The target is a phage tail assembly chaperone-like domain-containing protein from a Rhodobiaceae bacterium.

Target sequence: MSKTIVNLTNPGKDPVDGDEIEERQGSLTINYTYLKSSETEDDKARFWRDMELKNTDPMASIPDWPNRDKYLAYRTKLRDWPSTSDFPDTKPTL

Starting antibody Fv, with heavy (HC) and light (LC) chains each numbered sequentially: VH: QVQLVQSGAEVRKPGASVKVSCKASGDDFDFYSYSWVRQAPGQGLEWMGSINLFSGFTAYAQKFQGRVTITADESTSTAYMELSSLRSEDTAIYYCARIFFGGFGFDSWGKGTLVTVSS VL: DIQMTQSPSTLSASIGDRVTITCRASEGIHNFLAWYQQKPGKAPKLLIYKASNLQSGAPSRFSGSGSGTDFTLTISSLQPDDFATYYCQQSFGPTRTFGGGTKLEIK

The two are predicted to dock like this:
Amino acid sequence: MSKTIVNLTNPGKDPVDGDEIEERQGSLTINYTYLKSSETEDDKARFWRDMELKNTDPMASIPDWPNRDKYLAYRTKLRDWPSTSDFPDTKPTL
Amino acid sequence: QVQLVQSGAEVRKPGASVKVSCKASGDDFDFYSYSWVRQAPGQGLEWMGSINLFSGFTAYAQKFQGRVTITADESTSTAYMELSSLRSEDTAIYYCARIFFGGFGFDSWGKGTLVTVSS
Amino acid sequence: DIQMTQSPSTLSASIGDRVTITCRASEGIHNFLAWYQQKPGKAPKLLIYKASNLQSGAPSRFSGSGSGTDFTLTISSLQPDDFATYYCQQSFGPTRTFGGGTKLEIK
């Protein structure tokens, strides 16, 4: 799934540091200030990881969530992923 | 507005299998969880299982564990449900429904696929 | 799997009435409950998510309340368009369960 980048500061132009960017991947929309160092496959993988941590916050914060131990282990894999040889190519799984 | 287009009606004999498809429009197929929900004539809604394309996780209702397989093909933006060892009780409308990953309710539904199981 | 019990199974009411439909979970599900409306021959439509949040586009006369095991859908002033079957659905954990449904008939 490809992402779409909209430069809000300089419409229609490639981003430069400091530009405000709206990034869309499907229905997901994120706004941020552009930094040149954030364009890599590593950054895409960190974006995915950060969203998955956010999506699993209820499982971690609610003590009686079914199979909570699996989600806690998964979240540890997510947090550790950038320091492993699997990063950014192979996503952790539950 | 997303559209979920389901495959056409199916007729099967008991003991056979059926595979129903659900094609999503747009470029965001991977950001959804796709569920299959069936409704027998005059009956209520019954959740069968789901595939979360953002995480890769699948889940199945206990009643259908071992008979249902839910898969997806990203290249065609299509989710699938296969139900095996069909019985007459499996005659129903089969809906696909989706929810944005991390969401809280099925906000988009297909129109349903009638599957009839008759001897 | 968590069982969901809806009541009543059928409800008759007049236009303008305040209507309540209840749903009970077999174990605590916090606020992970949704309500759906279904008209004959159509797919269900999401009305309420996370127990009390009105879905975009749903009429403001619909409201949801409850947490834990007991939940209520309320229609503050019944309209002709509200003739339908209503389902609750839990989303606590990896599986989902629908309630048995409540058919709302307008007198």
């Amino acid at each position: 799934m490809s992402k779409t980048i909209v430069n809000l500061t300089n419409p229609g132009k490639d981003p430069v540091d400091g530009d405000e960017i709206e990034e869309r991947q499907g229905s997901l929309t994120i706004n941020y200030t552009y930094l040149k160092s954030s364009e890599t496959e590593d950054d895409k993988a960190r974006f995915w990881r950060d969203m998955e941590l956010k999506n699993t916050d209820p499982m971690a914060s609610i003590p009686d969530w079914p199979n909570r131990d699996k989600y806690l282990a998964y979240r540890t894999k997510l947090r550790d992923w950038p320091s492993t040889s699997d990063f950014p190519d192979t996503k952790p799984t539950l | 507005q997303v559209q979920l287009v389901q495959s056409g009606a199916e007729v099967r004999k008991p003991g056979a299998s059926v595979k129903v498809s659900c094609k999503a429009s747009g470029d965001d197929f991977d950001f959804y969880s796709y569920s299959w929900v069936r409704q027998a004539p005059g009956q209520g809604l019954e959740w069968m299982g789901s595939i979360n394309l953002f995480s890769g996780f699948t889940a199945y209702a206990q009643k259908f564990q071992g008979r249902v397989t839910i898969t997806a093909d990203e290249s065609t933006s299509t989710a699938y449900m296969e139900l095996s060892s069909l019985r007459s009780e499996d005659t129903a409308i089969y809906y696909c429904a989706r929810i944005f990953f991390g969401g809280f309710g099925f906000d988009s539904w297909g129109k349903g696929t009638l599957v009839t199981v008759s001897s | 799997d968590i069982q969901m019990t809806q009541s009543p199974s059928t409800l008759s009411a007049s236009i303008g009435d305040r209507v309540t439909i209840t749903c009970r979970a077999s174990e605590g599900i916090h606020n992970f409950l949704a309500w759906y409306q279904q008209k004959p021959g159509k797919a269900p439509k999401l009305l309420i998510y996370k127990a009390s949040n009105l879905q975009s586009g749903a009429p403001s006369r619909f409201s949801g309340s409850g947490s834990g095991t007991d939940f209520t859908l309320t229609i503050s002033s019944l309209q002709p368009d509200d003739f339908a079957t209503y389902y609750c659905q839990q989303s606590f954990g990896p599986t989902r369960t629908f309630g048995g449904g409540t058919k709302l008939e307008i007198k």

All structures and changes in binding reported here are predictions, and none has been measured.

The first round combines HC F57→I with LC F92→R. HC F57, in CDR-H2, rests on the target's L94, while LC F92, in CDR-L3, lies against the target loop residues I62, D64, W65 and P66. By the score, the variant is far inferior to the starting design, which remains the baseline. No reliable pose emerges. Losing aromatic packing on both chains is a plausible cause, though neither edit is tested alone.

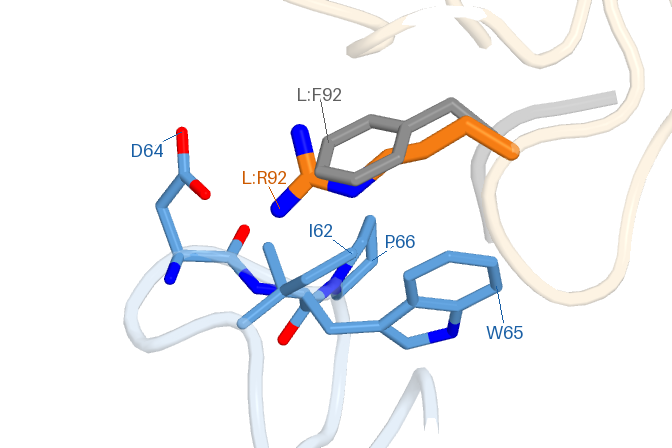
LC F92→R, laid onto the earlier pose beside I62, D64, W65 and P66, with the old side chain gray, the new one orange and target residues blue. Only one of the repeated predictions is pictured each time, with dashes for its possible hydrogen bonds; the text goes by what most predictions agree on, which may be fewer bonds.

Round two pairs HC F31→L, at a CDR-H1 residue touching the target's Q25, with LC F92→I, again opposite the W65 loop. The model makes binding much less likely, and both edits are dropped. It cannot place this variant with confidence either. Both replacements are hydrophobic, so ring shape may matter at one or both sites.

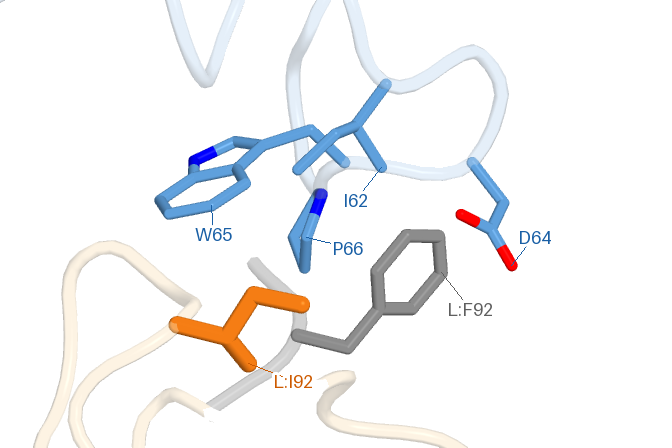
LC F92→I beside target I62, D64, W65 and P66.

In round three, HC G103→Y adds a ring to a CDR-H3 position with no stable target contact. The design is superior by the score and becomes the baseline. The tyrosine packs against the target's helical N55 and P58, and the pose shifts: HC D30 forms a salt bridge with target K91, and HC F31 meets target F47 and W48. The benefit probably combines new packing with this reseating of the antibody.

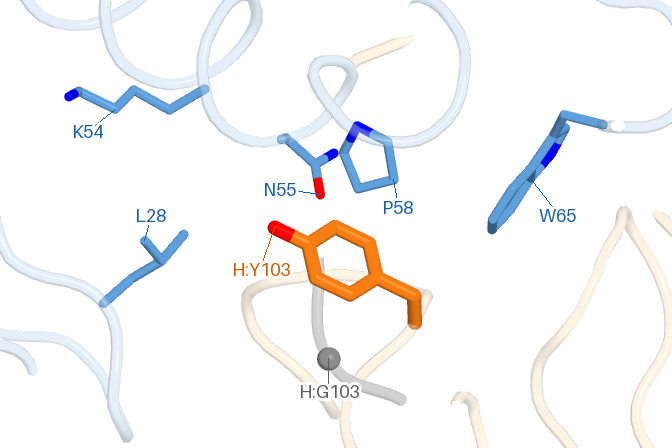
HC G103→Y with target L28, K54, N55, P58 and W65.

Next comes HC R98→T, at the base of CDR-H3, where the arginine only grazes the target's M1. Binding is less likely by the model, so the arginine stays. The threonine makes no steady contact and the pose moves again. Despite new backbone hydrogen bonds elsewhere, the HC D30 salt bridge is lost and HC F100 leaves target Q25 and M51. The arginine may chiefly support the loop's shape.

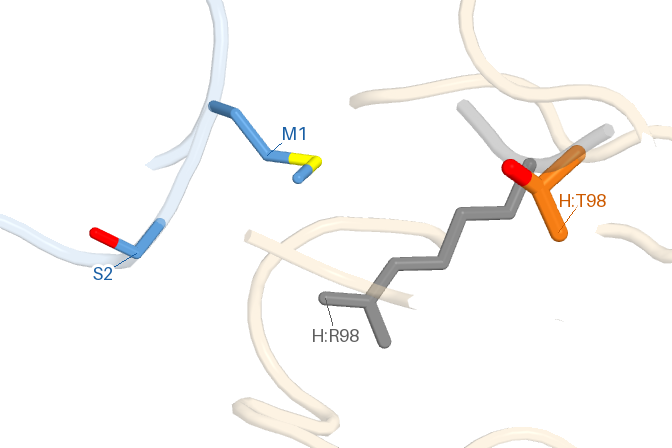
HC R98→T near target M1 and S2.

Round five makes three edits: HC F54→W, HC G102→E and LC G93→R. The CDR-H2 phenylalanine packs on target W48, M51 and E52, the HC glycine makes a backbone hydrogen bond to target N55, and the LC glycine brushes target W65 and P66. The score rates the combination far inferior, and it is discarded. With no dependable pose, crowding by three larger side chains, two of them charged, is only a conjecture.

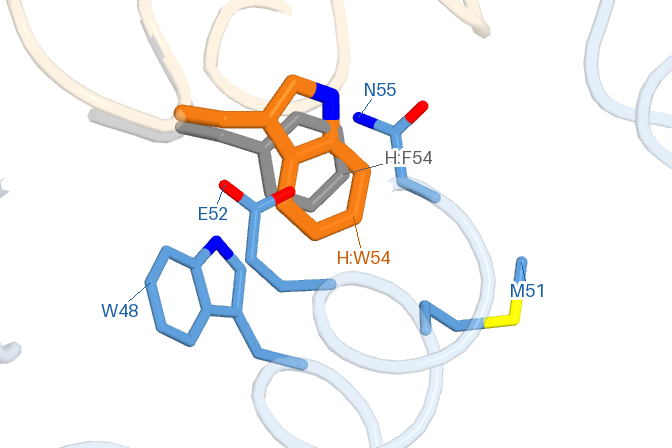
HC F54→W with target W48, M51, E52 and N55.

Round six tries HC F54→M at the same helical patch, along with HC F104→Y and LC P94→D. HC F104 touches target S27 and L28, and LC P94 touches target P66. By the model this design is more likely to bind, and all three edits enter the baseline. The methionine keeps W48 and E52, while the tyrosine now lies against target W65. The aspartate forms a salt bridge with target K70 and hydrogen bonds with N67 and Y71, polar partners that a proline side chain cannot satisfy. HC S55 also gains a backbone hydrogen bond with target L94, although HC F31 and HC Y103 lose packing. The polar network is an appealing explanation, but the gain belongs to the set.

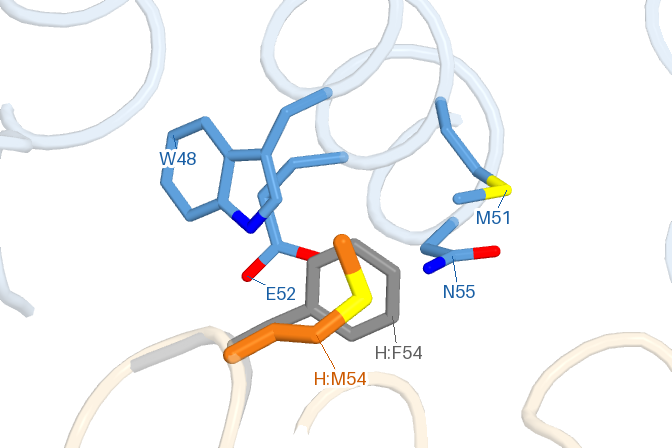
HC F54→M with target W48, M51, E52 and N55.

HC Y104→I, in round seven, replaces the CDR-H3 ring lying against target W65. The score is essentially unchanged, and the baseline keeps its tyrosine. The isoleucine has no steady contact, but HC F31 regains target F47 and HC Y103 regains P58. The ring's contact thus appears dispensable or readily offset.

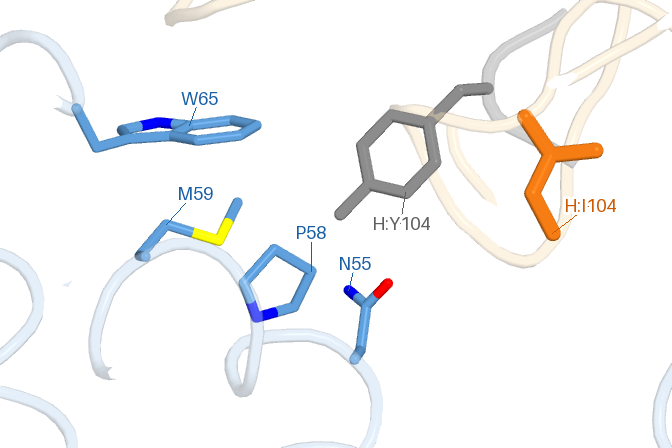
HC Y104→I near target N55, P58, M59 and W65.

Round eight introduces HC N52→S, at a CDR-H2 position without stable contacts, and HC G102→H, where the glycine now just reaches target S27. The pair proves superior by the score and is carried forward. The serine barely reaches target E52, whereas the histidine packs on target M59 and W65 and makes a backbone hydrogen bond to N55. HC D30 gains a backbone hydrogen bond to target W48, and HC F100 leaves Q25 and L28. A compact polar ring plausibly suits this junction of helix and loop, though the serine may contribute too.

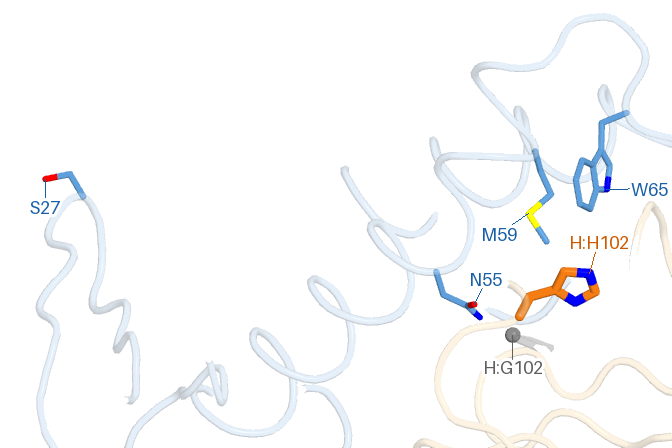
HC G102→H with target S27, N55, M59 and W65.

In round nine, HC S52→L enlarges the residue grazing target E52, and HC F101→H alters a CDR-H3 ring packed on target M51, K54 and N55. The modelled likelihood of binding falls sharply, leaving the baseline as it was. The histidine hydrogen-bonds to N55 but gives up M51 and K54, and the leucine only skims target L94. HC M54 also loses M51. One hydrogen bond seems a poor exchange for broad nonpolar packing, although the leucine could also be disturbing CDR-H2.

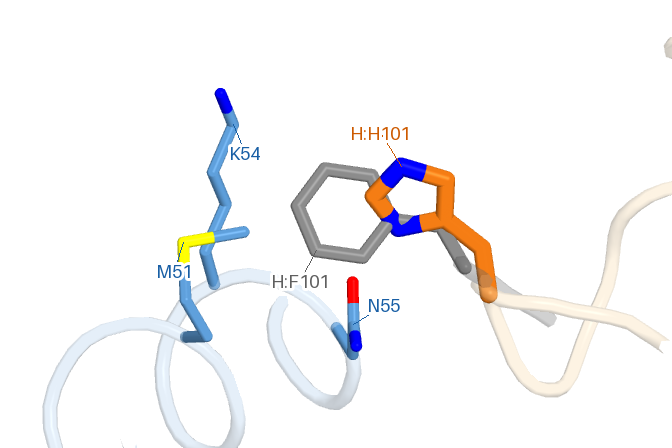
HC F101→H with target M51, K54 and N55.

Round ten couples HC S52→V, beside target E52, with LC D94→N, which neutralizes the partner of target N67, K70 and Y71. This variant is far inferior by the score and is set aside. The asparagine retains only the hydrogen bond to Y71, and the valine touches nothing steadily. New backbone hydrogen bonds from CDR-H2 do not compensate. The lost salt bridge suggests that charge matters here, but the valine's effect cannot be separated.

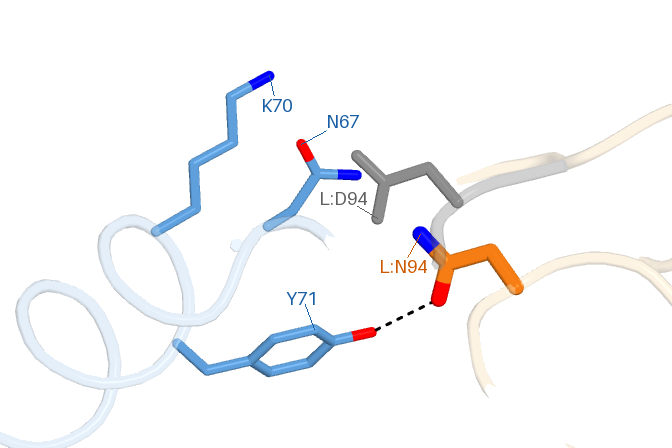
LC D94→N with target N67, K70 and Y71.

The single edit of round eleven is HC S55→L. This CDR-H2 serine sits against target Y74 and L94, bonding backbone to backbone with the latter. According to the model, binding becomes much less likely, and the serine is retained. The leucine packs on target Y71 and Y74 but loses L94, while HC D30 loses its bond to W48 and HC F101 leaves M51. The extra bulk probably prevents the loop from seating closely.

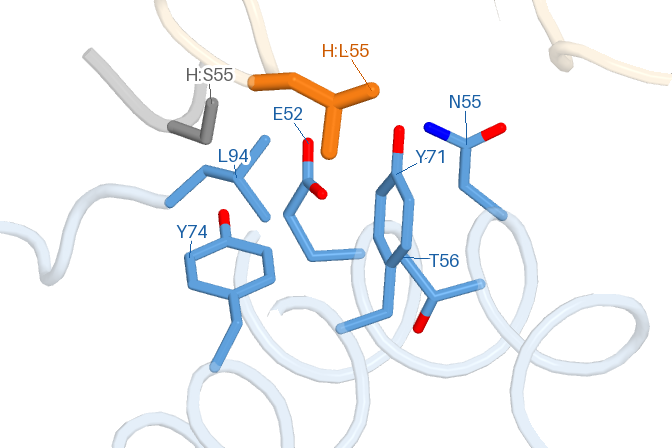
HC S55→L among target E52, N55, T56, Y71, Y74 and L94.

Round twelve combines HC F31→V, HC M54→G and LC F92→I. Between them, the two HC residues cover target F47, W48, M51 and E52, while the LC residue covers D64, W65 and P66. The result scores as far inferior and is not kept. The valine holds only M51, the glycine merely brushes W48 and K91, and the isoleucine loses D64. HC S55 also parts from target L94. Stripping packing from several sites at once is the likely cost.

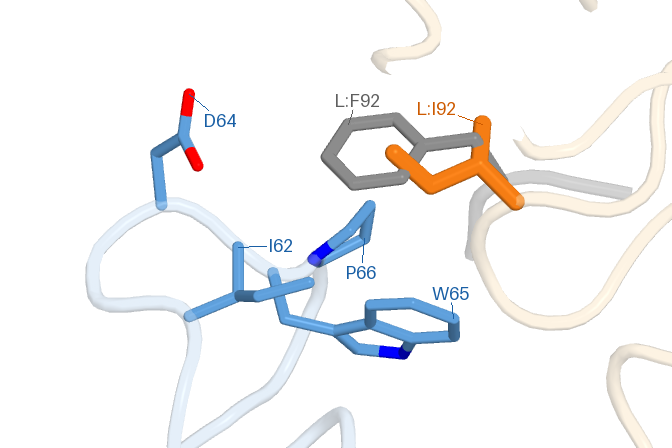
LC F92→I with target I62, D64, W65 and P66.

Round thirteen makes HC F106→L, at a CDR-H3 residue with no steady target contact. The model finds binding about as likely as before, and the baseline stands. The leucine also stays clear of the target, and a smaller hydrophobic residue appears adequate here.

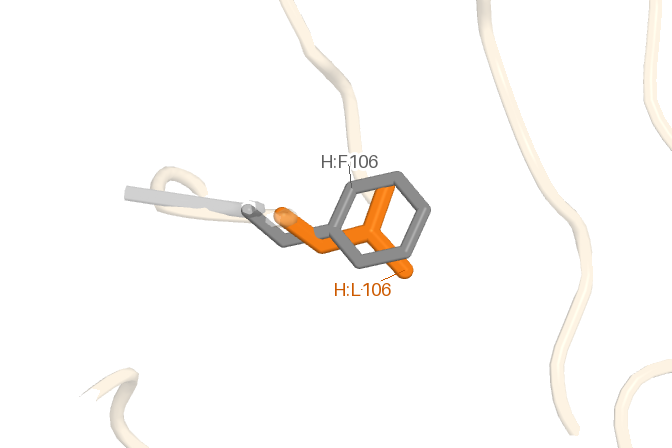
HC F106→L, with no target residue close enough to be drawn.

In round fourteen, HC H102→K replaces the residue that bonds to target N55 and packs on M59 and W65. By the score the lysine is far inferior, so the histidine remains. The new side chain only grazes N55, M59 and Y71, and HC F101 loses target M51. A flexible, charged chain presumably fits this largely nonpolar site poorly.

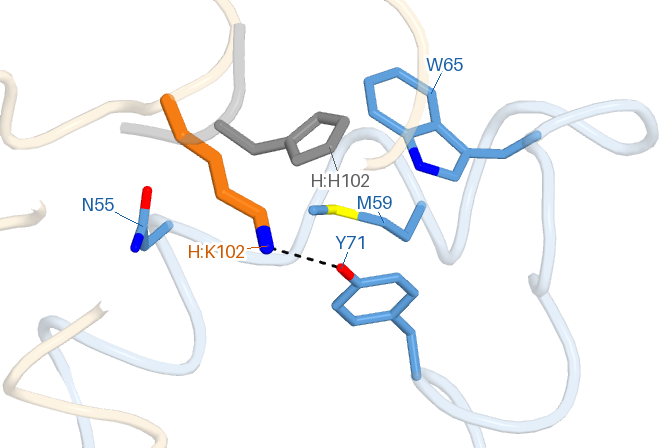
HC H102→K with target N55, M59, W65 and Y71.

Round fifteen applies HC H102→F at that same site, together with HC Y103→T, whose tyrosine rests on target N55 and P58. The model judges the pair less likely to bind, and neither edit is adopted. The phenylalanine keeps only M59, and the threonine touches P58 and W65. Both positions lose N55, which may explain the decline.

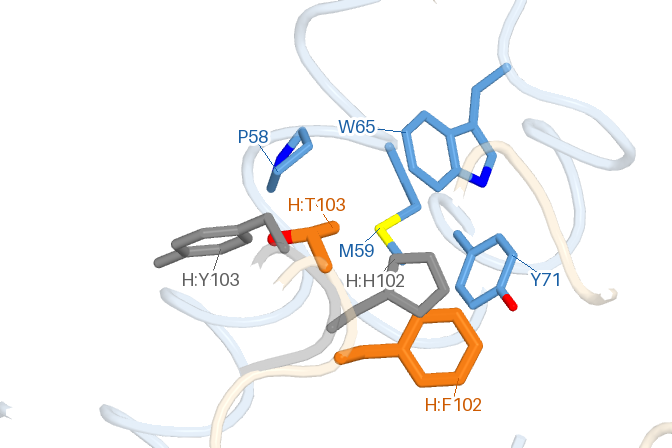
HC Y103→T and HC H102→F near target P58, M59, W65 and Y71, with the old binder laid onto the new pose.

HC Y32→D, in round sixteen, changes a CDR-H1 residue that has no stable contact with the target. It is inferior by a wide margin in the score, and the tyrosine stays. The aspartate makes no contact either, and HC D30 loses its bond to target W48. These contacts hardly explain so large an effect; the ring may brace the loop from within.

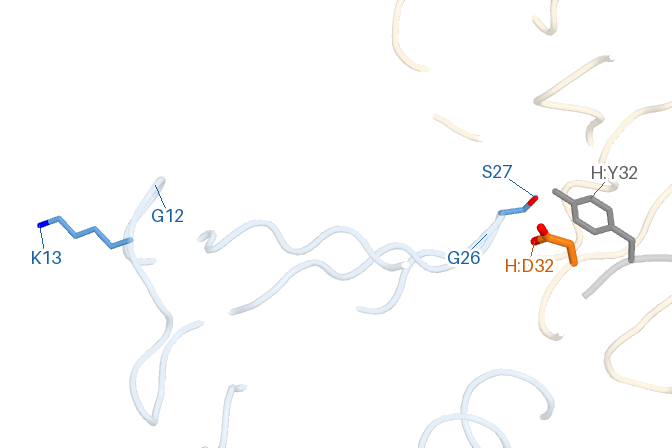
HC Y32→D near target G12, K13, G26 and S27.

Round seventeen brings together HC D28→N, HC H102→S and HC Y103→N. The CDR-H1 aspartate has no steady contact, while the two rings span target N55, P58, M59 and W65. Binding is less likely by the model, and the baseline is unchanged. HC N28 grazes target Q25, HC S102 preserves the backbone bond to N55 without the packing, and HC N103 touches only W65. That hydrogen bond alone seems unable to stand in for the two rings.

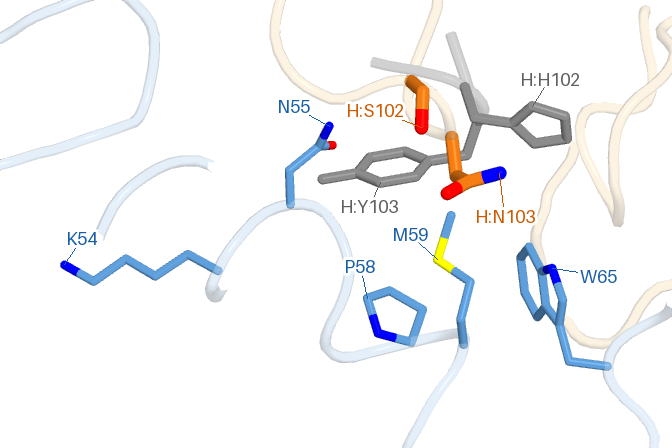
HC Y103→N and HC H102→S with target K54, N55, P58, M59 and W65.

Round eighteen joins HC M54→N, opposite target W48, M51 and E52, with HC S55→L, opposite Y74 and L94. The score places the variant far below the baseline, and it is discarded. The asparagine hydrogen-bonds to E52 and Y74 but abandons W48 and M51, and the LC D94 salt bridge disappears. The leucine keeps the backbone bond to L94 this time, so that bond is evidently not sufficient. Since the leucine alone already carries a large penalty, the asparagine's share is uncertain.

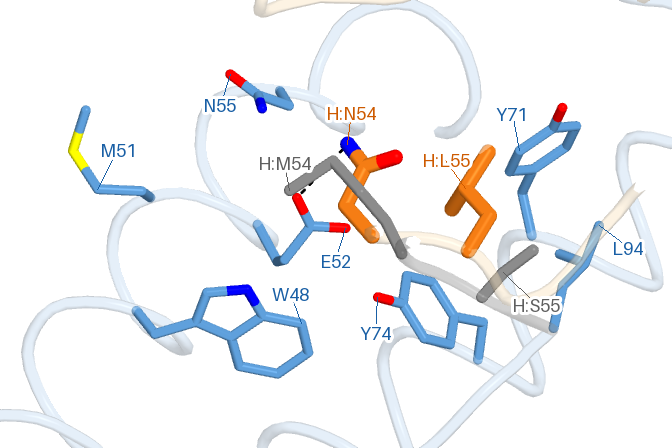
HC M54→N and HC S55→L among target W48, M51, E52, N55, Y71, Y74 and L94.

The best design overall is that of round eight, carrying HC N52→S, HC F54→M, HC G102→H, HC G103→Y, HC F104→Y and LC P94→D. It is far superior to the start by the score, with a moderately confident predicted interface.

Its sequence is: VH: QVQLVQSGAEVRKPGASVKVSCKASGDDFDFYSYSWVRQAPGQGLEWMGSISLMSGFTAYAQKFQGRVTITADESTSTAYMELSSLRSEDTAIYYCARIFFHYYGFDSWGKGTLVTVSS VL: DIQMTQSPSTLSASIGDRVTITCRASEGIHNFLAWYQQKPGKAPKLLIYKASNLQSGAPSRFSGSGSGTDFTLTISSLQPDDFATYYCQQSFGDTRTFGGGTKLEIK

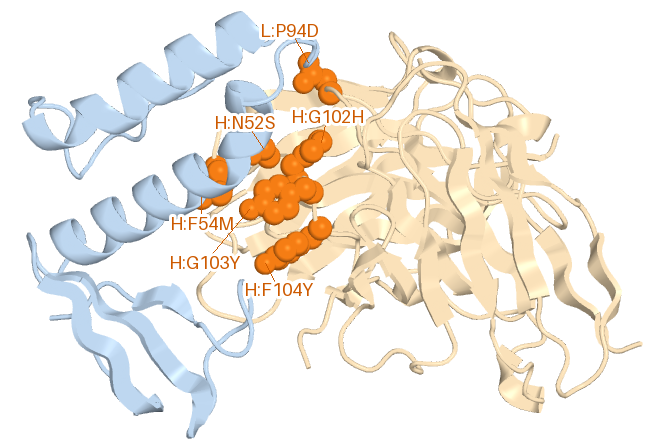
The final complex, with the target pale blue, the binder pale orange and side chains that differ from the start shown as orange spheres.

The predictions favor a binder that covers the target's helical face from F47 to M59 with sizeable, mostly nonpolar side chains: HC F31, M54 and F101 around target M51, and HC H102 and Y103 around target N55. The target loop from I62 to P66 is met by the rings of LC H30, F32 and F92. At the edges, the favored design sets acids against lysines, HC D30 against target K91 and LC D94 against target K70, and keeps a small serine at HC 55 beside target L94.

Single edits give the firmest guidance: they favor tyrosine over glycine at HC 103, and argue against leucine at HC 55, lysine at HC 102, and replacing HC Y32 with aspartate or HC R98 with threonine, although those two residues scarcely touch the target. Combined edits more tentatively discourage enlarging HC S52, neutralizing LC D94, or trading hydrophobic packing for isolated hydrogen bonds. HC 104 and 106 each tolerate the aliphatic replacement tried, with little predicted change in binding.